# Nanobody design against Gll1082 from Gloeobacter

Target, Gll1082 protein: MRAKKPEMAKAGASGVRGGAGEHDRYFVAVLPPGVIAQEVERIQQIFADHFASCGALRSPPHITLQPPFEWPAAEREWLEDCLLNFADKQPRFVVALSGFAAFPPRVIYIDVVANAALEALQISLAERFERVLGVVERSRSRRYVPHMTVAFRDLTQENFARAWPQFKDRPLSMEFAVHRLTLLMHGGGRWQVCKEFALQP

Starting nanobody, numbered sequentially along the chain: QVQLVESGGGLVQAGGSLRLSCAASGSTASIAREGWYRQAPGKERELVAAINIRYGVKYYADSVKGRFTISRDNAKNTVYLQMNSLKPEDTAVYYCAAHLRSSNAIYWGQGTQVTVSS

Co-folded model of the target and the binder:
Amino acid sequence: MRAKKPEMAKAGASGVRGGAGEHDRYFVAVLPPGVIAQEVERIQQIFADHFASCGALRSPPHITLQPPFEWPAAEREWLEDCLLNFADKQPRFVVALSGFAAFPPRVIYIDVVANAALEALQISLAERFERVLGVVERSRSRRYVPHMTVAFRDLTQENFARAWPQFKDRPLSMEFAVHRLTLLMHGGGRWQVCKEFALQP
Amino acid sequence: QVQLVESGGGLVQAGGSLRLSCAASGSTASIAREGWYRQAPGKERELVAAINIRYGVKYYADSVKGRFTISRDNAKNTVYLQMNSLKPEDTAVYYCAAHLRSSNAIYWGQGTQVTVSS
């Protein structure tokens, strides 16, 4: 027999912890233009079709600047205002993609050629998010390794071992101008473009 | 583990001013930012102003820019909203909120009524 517990004492004052409230999940990235995006999607489809790794298809092709974070739905305008004011002070730059690399045993990605502008942008964005929004990334102490993922977490170790020799020395050389930052929002099991913010002309 | 107590609401004529206060107690060192929200009858709760505690960076909704000022007394763990040039459309229950640094936890006050008569 379950014993009934006494009624919980009602808080008579303020400071009641709200429920979670509605939060949305976001990340911030640089997206390649349509021609490059289509080529990367074709490569991602090879991993889905032949190596049972579909996870990369749940977002458009991208280079992450700010990893996924939760943010209150009611404060979306603050998040967008922060990004607008940040982006319009950041210079445009060119990104080069060269071949493939891995974070063994589960991630294969298109390698990003070392790029001081991209690294500076990532650092500045993280500092801005902390100063304005209070968002602090736990992996901040780790070195930033920019990459464009083509297979990750649902790639089994066996399928990694099958795929990696086929991509390890495969040539790829593409470059594009970065004119904007992209805010992506999670919904319906996918990441979708939410809003874009122009960099300084 | 954070308690918020609002004060300073009331009835005021259009064009008038009010100053809201929100005193925080408990585990206040864990608070990253504080803000004021408002909710009018039949409307969703909206963010009005916010402040990052460590750096003092402020945010204002477009509807209140130039009329409202958020500030914080760090020694008293108290955030203020100075509301000037009040309009009838500012009538709402105003809530203080505190956001923790390392989680999604949001702590709310019970609200204070602001009524602006024309």

Every structure and outcome here is a computational prediction, not an experimental measurement.

## Round 1: Tyr59Trp

The Tyr59Trp variant is predicted to bind the target better than the starting design. In CDR2, Tyr59 lies against the target's Trp78. Tryptophan keeps that contact, extends it to Glu77 and Asp81 on the same helix, and forms a hydrogen bond with Asp81.

The larger ring system offers more surface for packing, and its NH is a natural donor for a carboxylate. Both probably contribute, although the binder's pose also shifts. This variant becomes the working design.

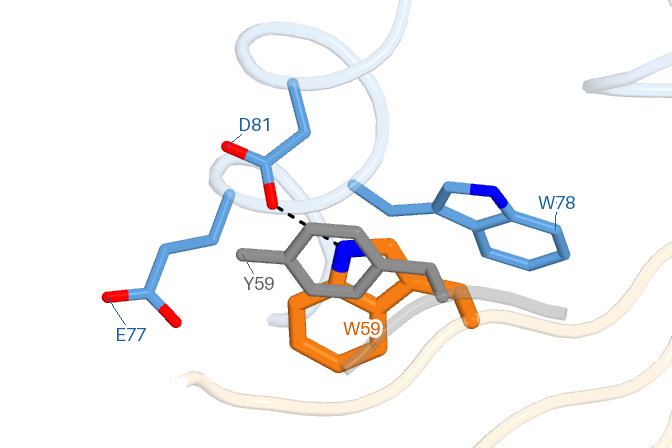
Tyr59Trp beside the target's Glu77, Trp78 and Asp81, with the old side chain in gray, the new one in orange and target residues in blue. In every panel, a dashed line is a polar contact in that particular model; the text counts only contacts that most of the models share.

## Round 2: Tyr55Ile and His99Ile

The bottom line on Tyr55Ile with His99Ile is much poorer predicted binding. In the working design, Tyr55 in CDR2 rests on the target's Glu130 and Arg131 and hydrogen-bonds to Glu130. His99 in CDR3 touches the target's Pro72 and hydrogen-bonds to Glu75.

Isoleucine has neither a flat ring nor a polar group, so it cannot supply either bond. The variant has no reliable placement on the target, and this round alone cannot divide the blame between the mutations. Neither is kept.

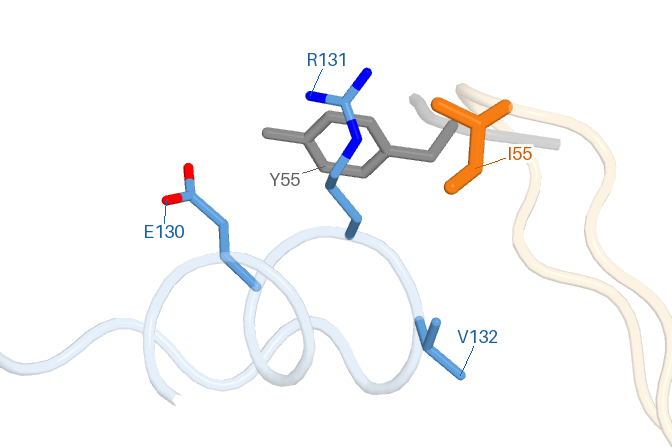
Tyr55Ile, shown with Glu130, Arg131 and Val132 of the target.

## Round 3: Arg33Gln

With Arg33Gln, modelled affinity for the target falls sharply. Arg33 in CDR1 lies against the target's Trp71 and Trp78 and forms a salt bridge with Glu75. In a shifted pose, glutamine still meets Trp78, touches Leu133 and hydrogen-bonds to the Leu133 backbone, but it loses Trp71 and Glu75.

Arginine suits this spot because it can lie along aromatic rings while pairing with an acid. The shorter, neutral glutamine apparently gains too little at Leu133 to make up for those losses. Arg33 stays.

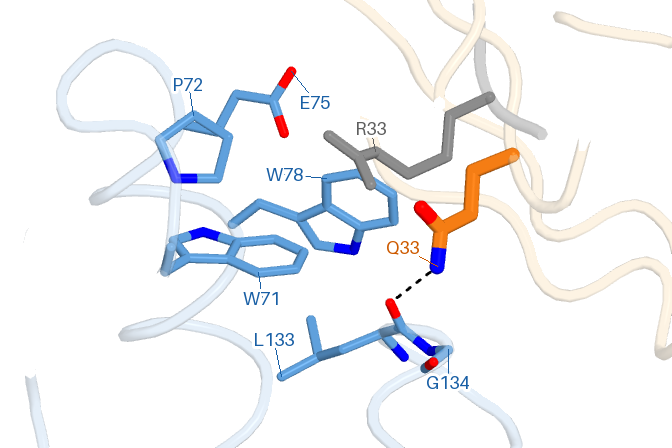
Arg33Gln among the target's Trp71, Pro72, Glu75, Trp78, Leu133 and Gly134.

## Round 4: Tyr55Ile

Tyr55Ile on its own is worth a look, because it severely impairs predicted binding. The tyrosine's hydrogen bond to the target's Glu130 and its packing against Glu130 and Arg131 again give way to a complex too uncertain to interpret.

This mutation is therefore enough to account for round 2, leaving the effect of His99Ile unknown. A short, branched hydrocarbon seems a poor substitute for a ring that can cover long charged side chains and present a hydroxyl. The working design keeps Tyr55.

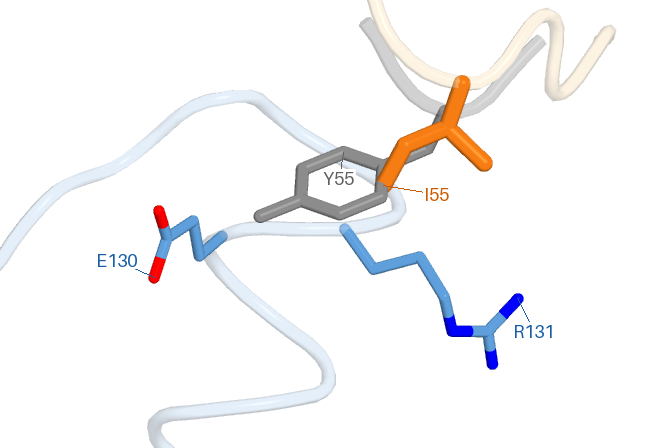
Tyr55Ile next to the target's Glu130 and Arg131.

## Round 5: Arg33Met

The Arg33Met variant is expected to be a far weaker binder than the working design. Methionine preserves arginine's contacts with the target's Trp71 and Trp78 and adds Leu133, but the salt bridge to Glu75 disappears.

Here both tryptophans remain in contact, so packing alone appears insufficient. What methionine and glutamine share is the loss of Glu75, which suggests that position 33 needs a polar interaction with this acid. The mutation is dropped.

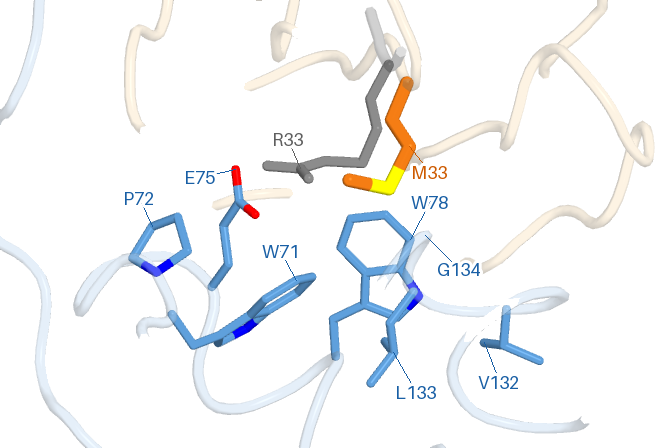
Arg33Met with the target's Trp71, Pro72, Glu75, Trp78, Val132, Leu133 and Gly134.

## Round 6: Tyr107Leu

For Tyr107Leu, the bottom line is essentially unchanged predicted binding. Neither tyrosine nor leucine at this CDR3 position makes a lasting contact with the target, so the ring probably has little to contribute.

The pose moves and the backbone of the binder's Asn104 gains a hydrogen bond to the target's His23, with no clear benefit. Tyr107 is retained.

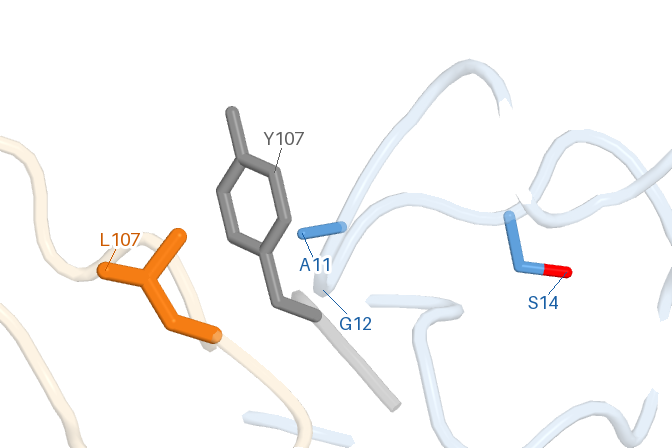
Tyr107Leu near Ala11, Gly12 and Ser14 of the target.

## Round 7: Ala32Asn and Arg33His

With Ala32Asn and Arg33His together, computed affinity for the target increases. Both sit in CDR1, and the pose shifts with them. Ala32 has no stable contact, whereas asparagine hydrogen-bonds to the backbone of the target's Leu133 and sits against Gly134. His33 keeps arginine's packing on the target's Trp71 and Trp78 and replaces the Glu75 salt bridge with a hydrogen bond.

Unlike glutamine and methionine, histidine engages both tryptophans and the acid, which may be why it is tolerated. Asparagine's amide, meanwhile, is well suited to an exposed backbone group. Neither mutation is tested alone, so the credit belongs to the pair, and both enter the working design.

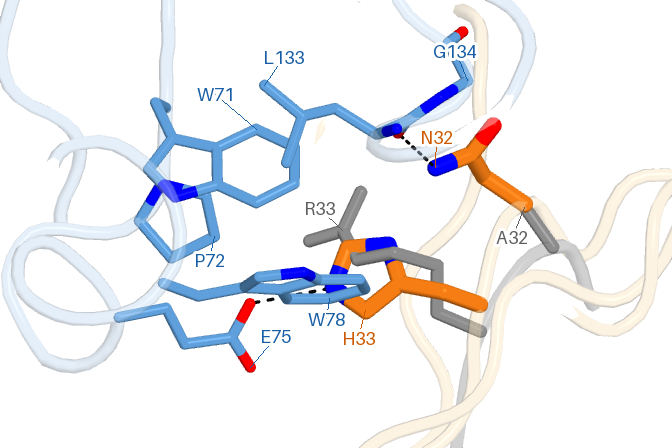
Ala32Asn and Arg33His with the target's Trp71, Pro72, Glu75, Trp78, Leu133 and Gly134.

## Round 8: Val57Thr

Val57Thr deserves attention because it improves predicted binding. Val57 in CDR2 leans on the target's Arg131 and Val132. Threonine keeps the Val132 contact and, as the pose adjusts, hydrogen-bonds to the backbone of Arg131.

The two side chains have nearly the same shape, with a hydroxyl replacing a methyl. The likely advantage is that threonine satisfies a backbone group near the end of the target helix while still offering a methyl for packing. Thr57 is carried forward.

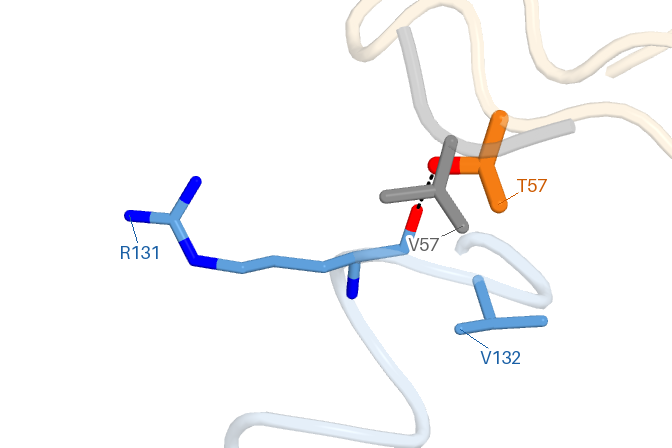
Val57Thr beside the target's Arg131 and Val132.

## Round 9: Arg54Glu

The Arg54Glu variant is predicted to bind about as well as the working design. Arg54 in CDR2 forms a salt bridge with the target's Glu130. Glutamate makes no persistent contact, and the pose shifts.

Reversing the charge might seem costly, but this bridge evidently adds little. It may be exposed to water, which weakens ion pairs and would leave glutamate room to turn away. The working design keeps Arg54.

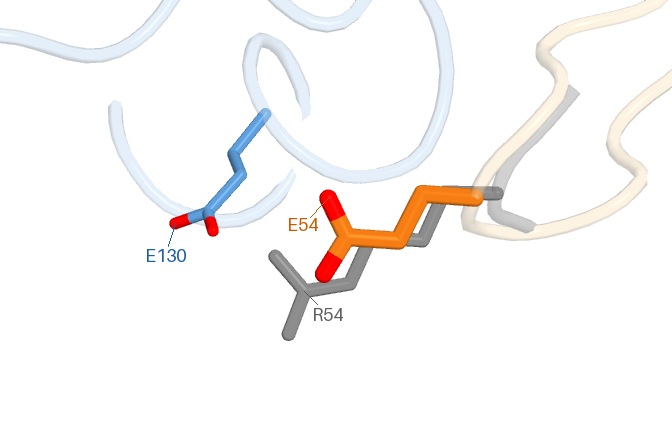
Arg54Glu and the target's Glu130.

## Round 10: Asn52Val

The bottom line on Asn52Val is that modelled binding is about the same. Asn52 in CDR2 only grazes the target's Trp78 and the stretch from Glu130 to Gly134. Valine settles against Trp78 and Leu133, the pose shifts, and the binder's Asn104 backbone picks up a hydrogen bond to the target's His23.

A hydrophobic side chain looks like a good match for these neighbors, and the contacts do not explain why it brings no gain. The mutation is not adopted.

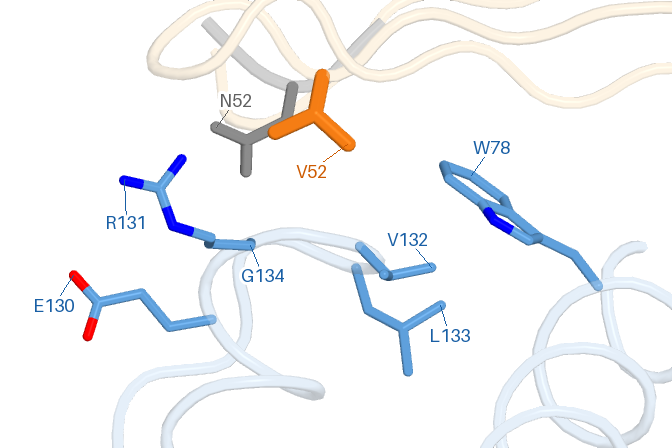
Asn52Val with the target's Trp78, Glu130, Arg131, Val132, Leu133 and Gly134.

## Round 11: Tyr55Met

The Tyr55Met variant's predicted affinity drops steeply. In an altered pose, methionine still touches the target's Arg131 but loses both the packing and the hydrogen bond that tyrosine makes with Glu130.

Neither branched isoleucine nor flexible methionine can stand in for tyrosine, so hydrophobic bulk seems inadequate here. The ring, the hydroxyl or both may be needed, since these mutations remove them together. Tyr55 remains.

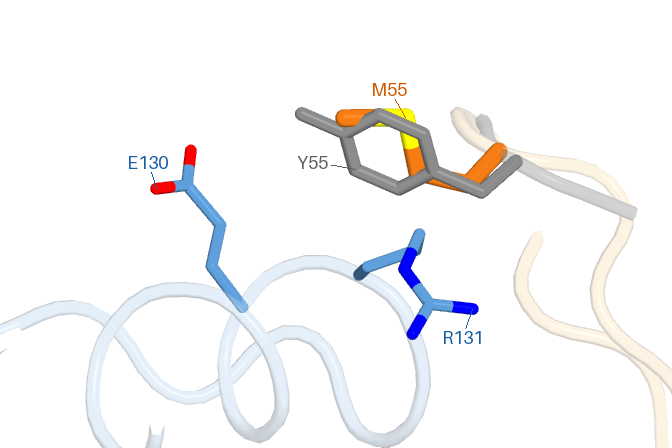
Tyr55Met alongside Glu130 and Arg131 of the target.

## Round 12: Ala105Lys

Ala105Lys is worth noting because it hardly moves predicted binding. Ala105 in CDR3 just brushes the target's Arg17, and lysine holds no contact in the shifted pose.

The long, charged side chain probably points into solvent, where it neither finds a partner nor gets in the way. The working design is unchanged.

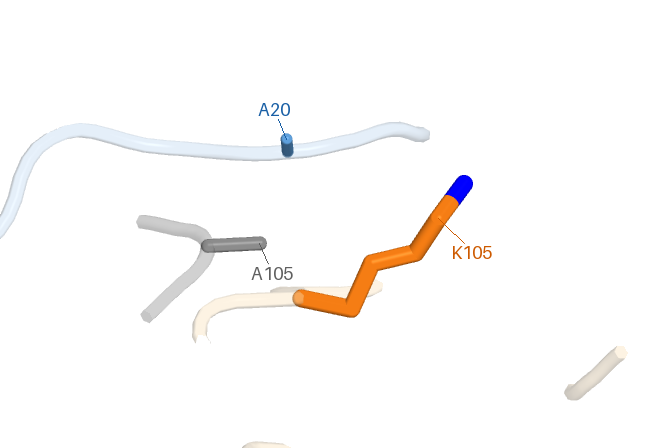
Ala105Lys near the target's Ala20.

## Round 13: Ser102Val

The Ser102Val variant is expected to be roughly as good a binder as the working design. Neither residue at this CDR3 position engages the target consistently, so valine's added hydrophobic surface appears to go unused.

The pose shifts, and the hydrogen bond from the binder's Asn104 backbone to the target's His23 appears again without an evident gain. Ser102 stays.

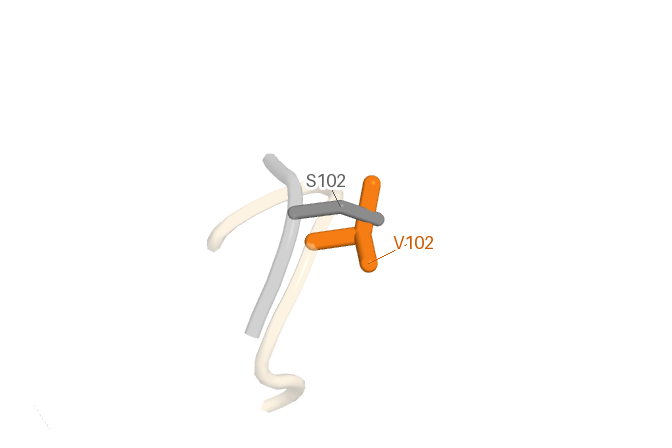
Ser102Val, with no target residue close enough to be drawn.

## Round 14: Ser103Thr

For Ser103Thr, the bottom line is no real change in computed binding. Threonine adds a methyl at another CDR3 position that lacks a stable target contact before or after the mutation.

As the pose moves, the backbone of the binder's Leu4 gains a hydrogen bond to the target's Ser14, which apparently matters little. The mutation is set aside.

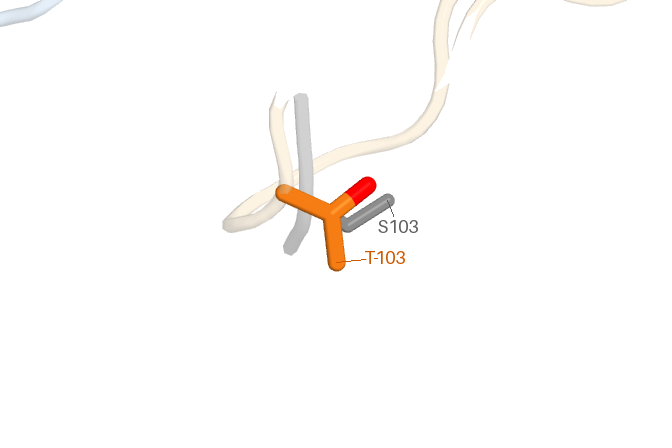
Ser103Thr, with no target residue within drawing range.

## Round 15: Arg54Gly and Tyr55Asp

With Arg54Gly and Tyr55Asp, predicted affinity decreases greatly. These CDR2 mutations remove both the arginine that pairs with the target's Glu130 and the tyrosine that bonds to it and covers Arg131. The variant cannot be positioned on the target with confidence.

Tyr55Asp is the likelier cause, given the earlier results at both positions, and it would put an acid near Glu130. Glycine could also loosen the loop, however, and neither mutation is tested alone. Both are discarded.

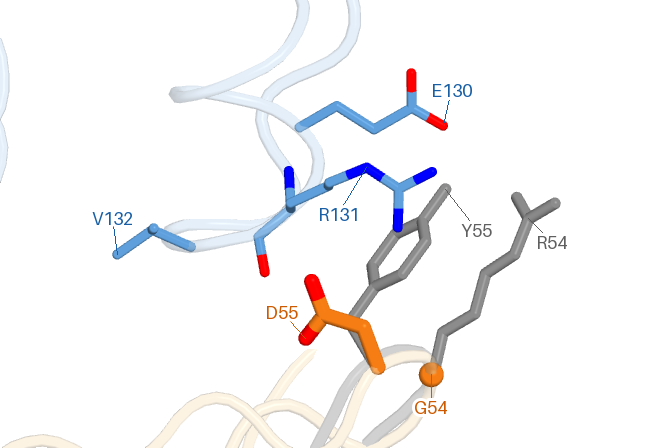
Arg54Gly and Tyr55Asp laid onto the working design's pose, with the target's Glu130, Arg131 and Val132.

## The best design

The best design comes from round 8 and carries Ala32Asn, Arg33His, Val57Thr and Tyr59Trp. It is predicted to bind far better than the starting nanobody, with a confidently modelled interface.

Final sequence: QVQLVESGGGLVQAGGSLRLSCAASGSTASINHEGWYRQAPGKERELVAAINIRYGTKWYADSVKGRFTISRDNAKNTVYLQMNSLKPEDTAVYYCAAHLRSSNAIYWGQGTQVTVSS

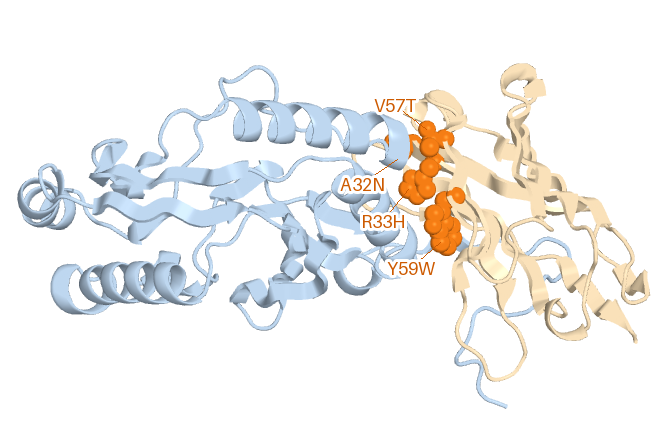
The whole final complex, with the target in pale blue, the binder in pale orange and the side chains that differ from the start as orange spheres.

## What this target wants from a binder

The predictions favor an interface carried by CDR1 and CDR2. Binder position 33 needs a side chain that packs against the target's Trp71 and Trp78 while bonding to Glu75, as arginine does, or histidine in company with Asn32. Position 55 favors tyrosine against the target's Glu130 and Arg131, and position 59 favors tryptophan across Glu77, Trp78 and Asp81. Small polar residues, Thr57 and probably Asn32, suit the target's backbone at Arg131 and Leu133.

The predictions argue against replacing Tyr55 with an aliphatic residue or giving up the bond from position 33 to Glu75. They show little to gain from the substitutions tried at binder positions 52, 54, 102, 103, 105 and 107.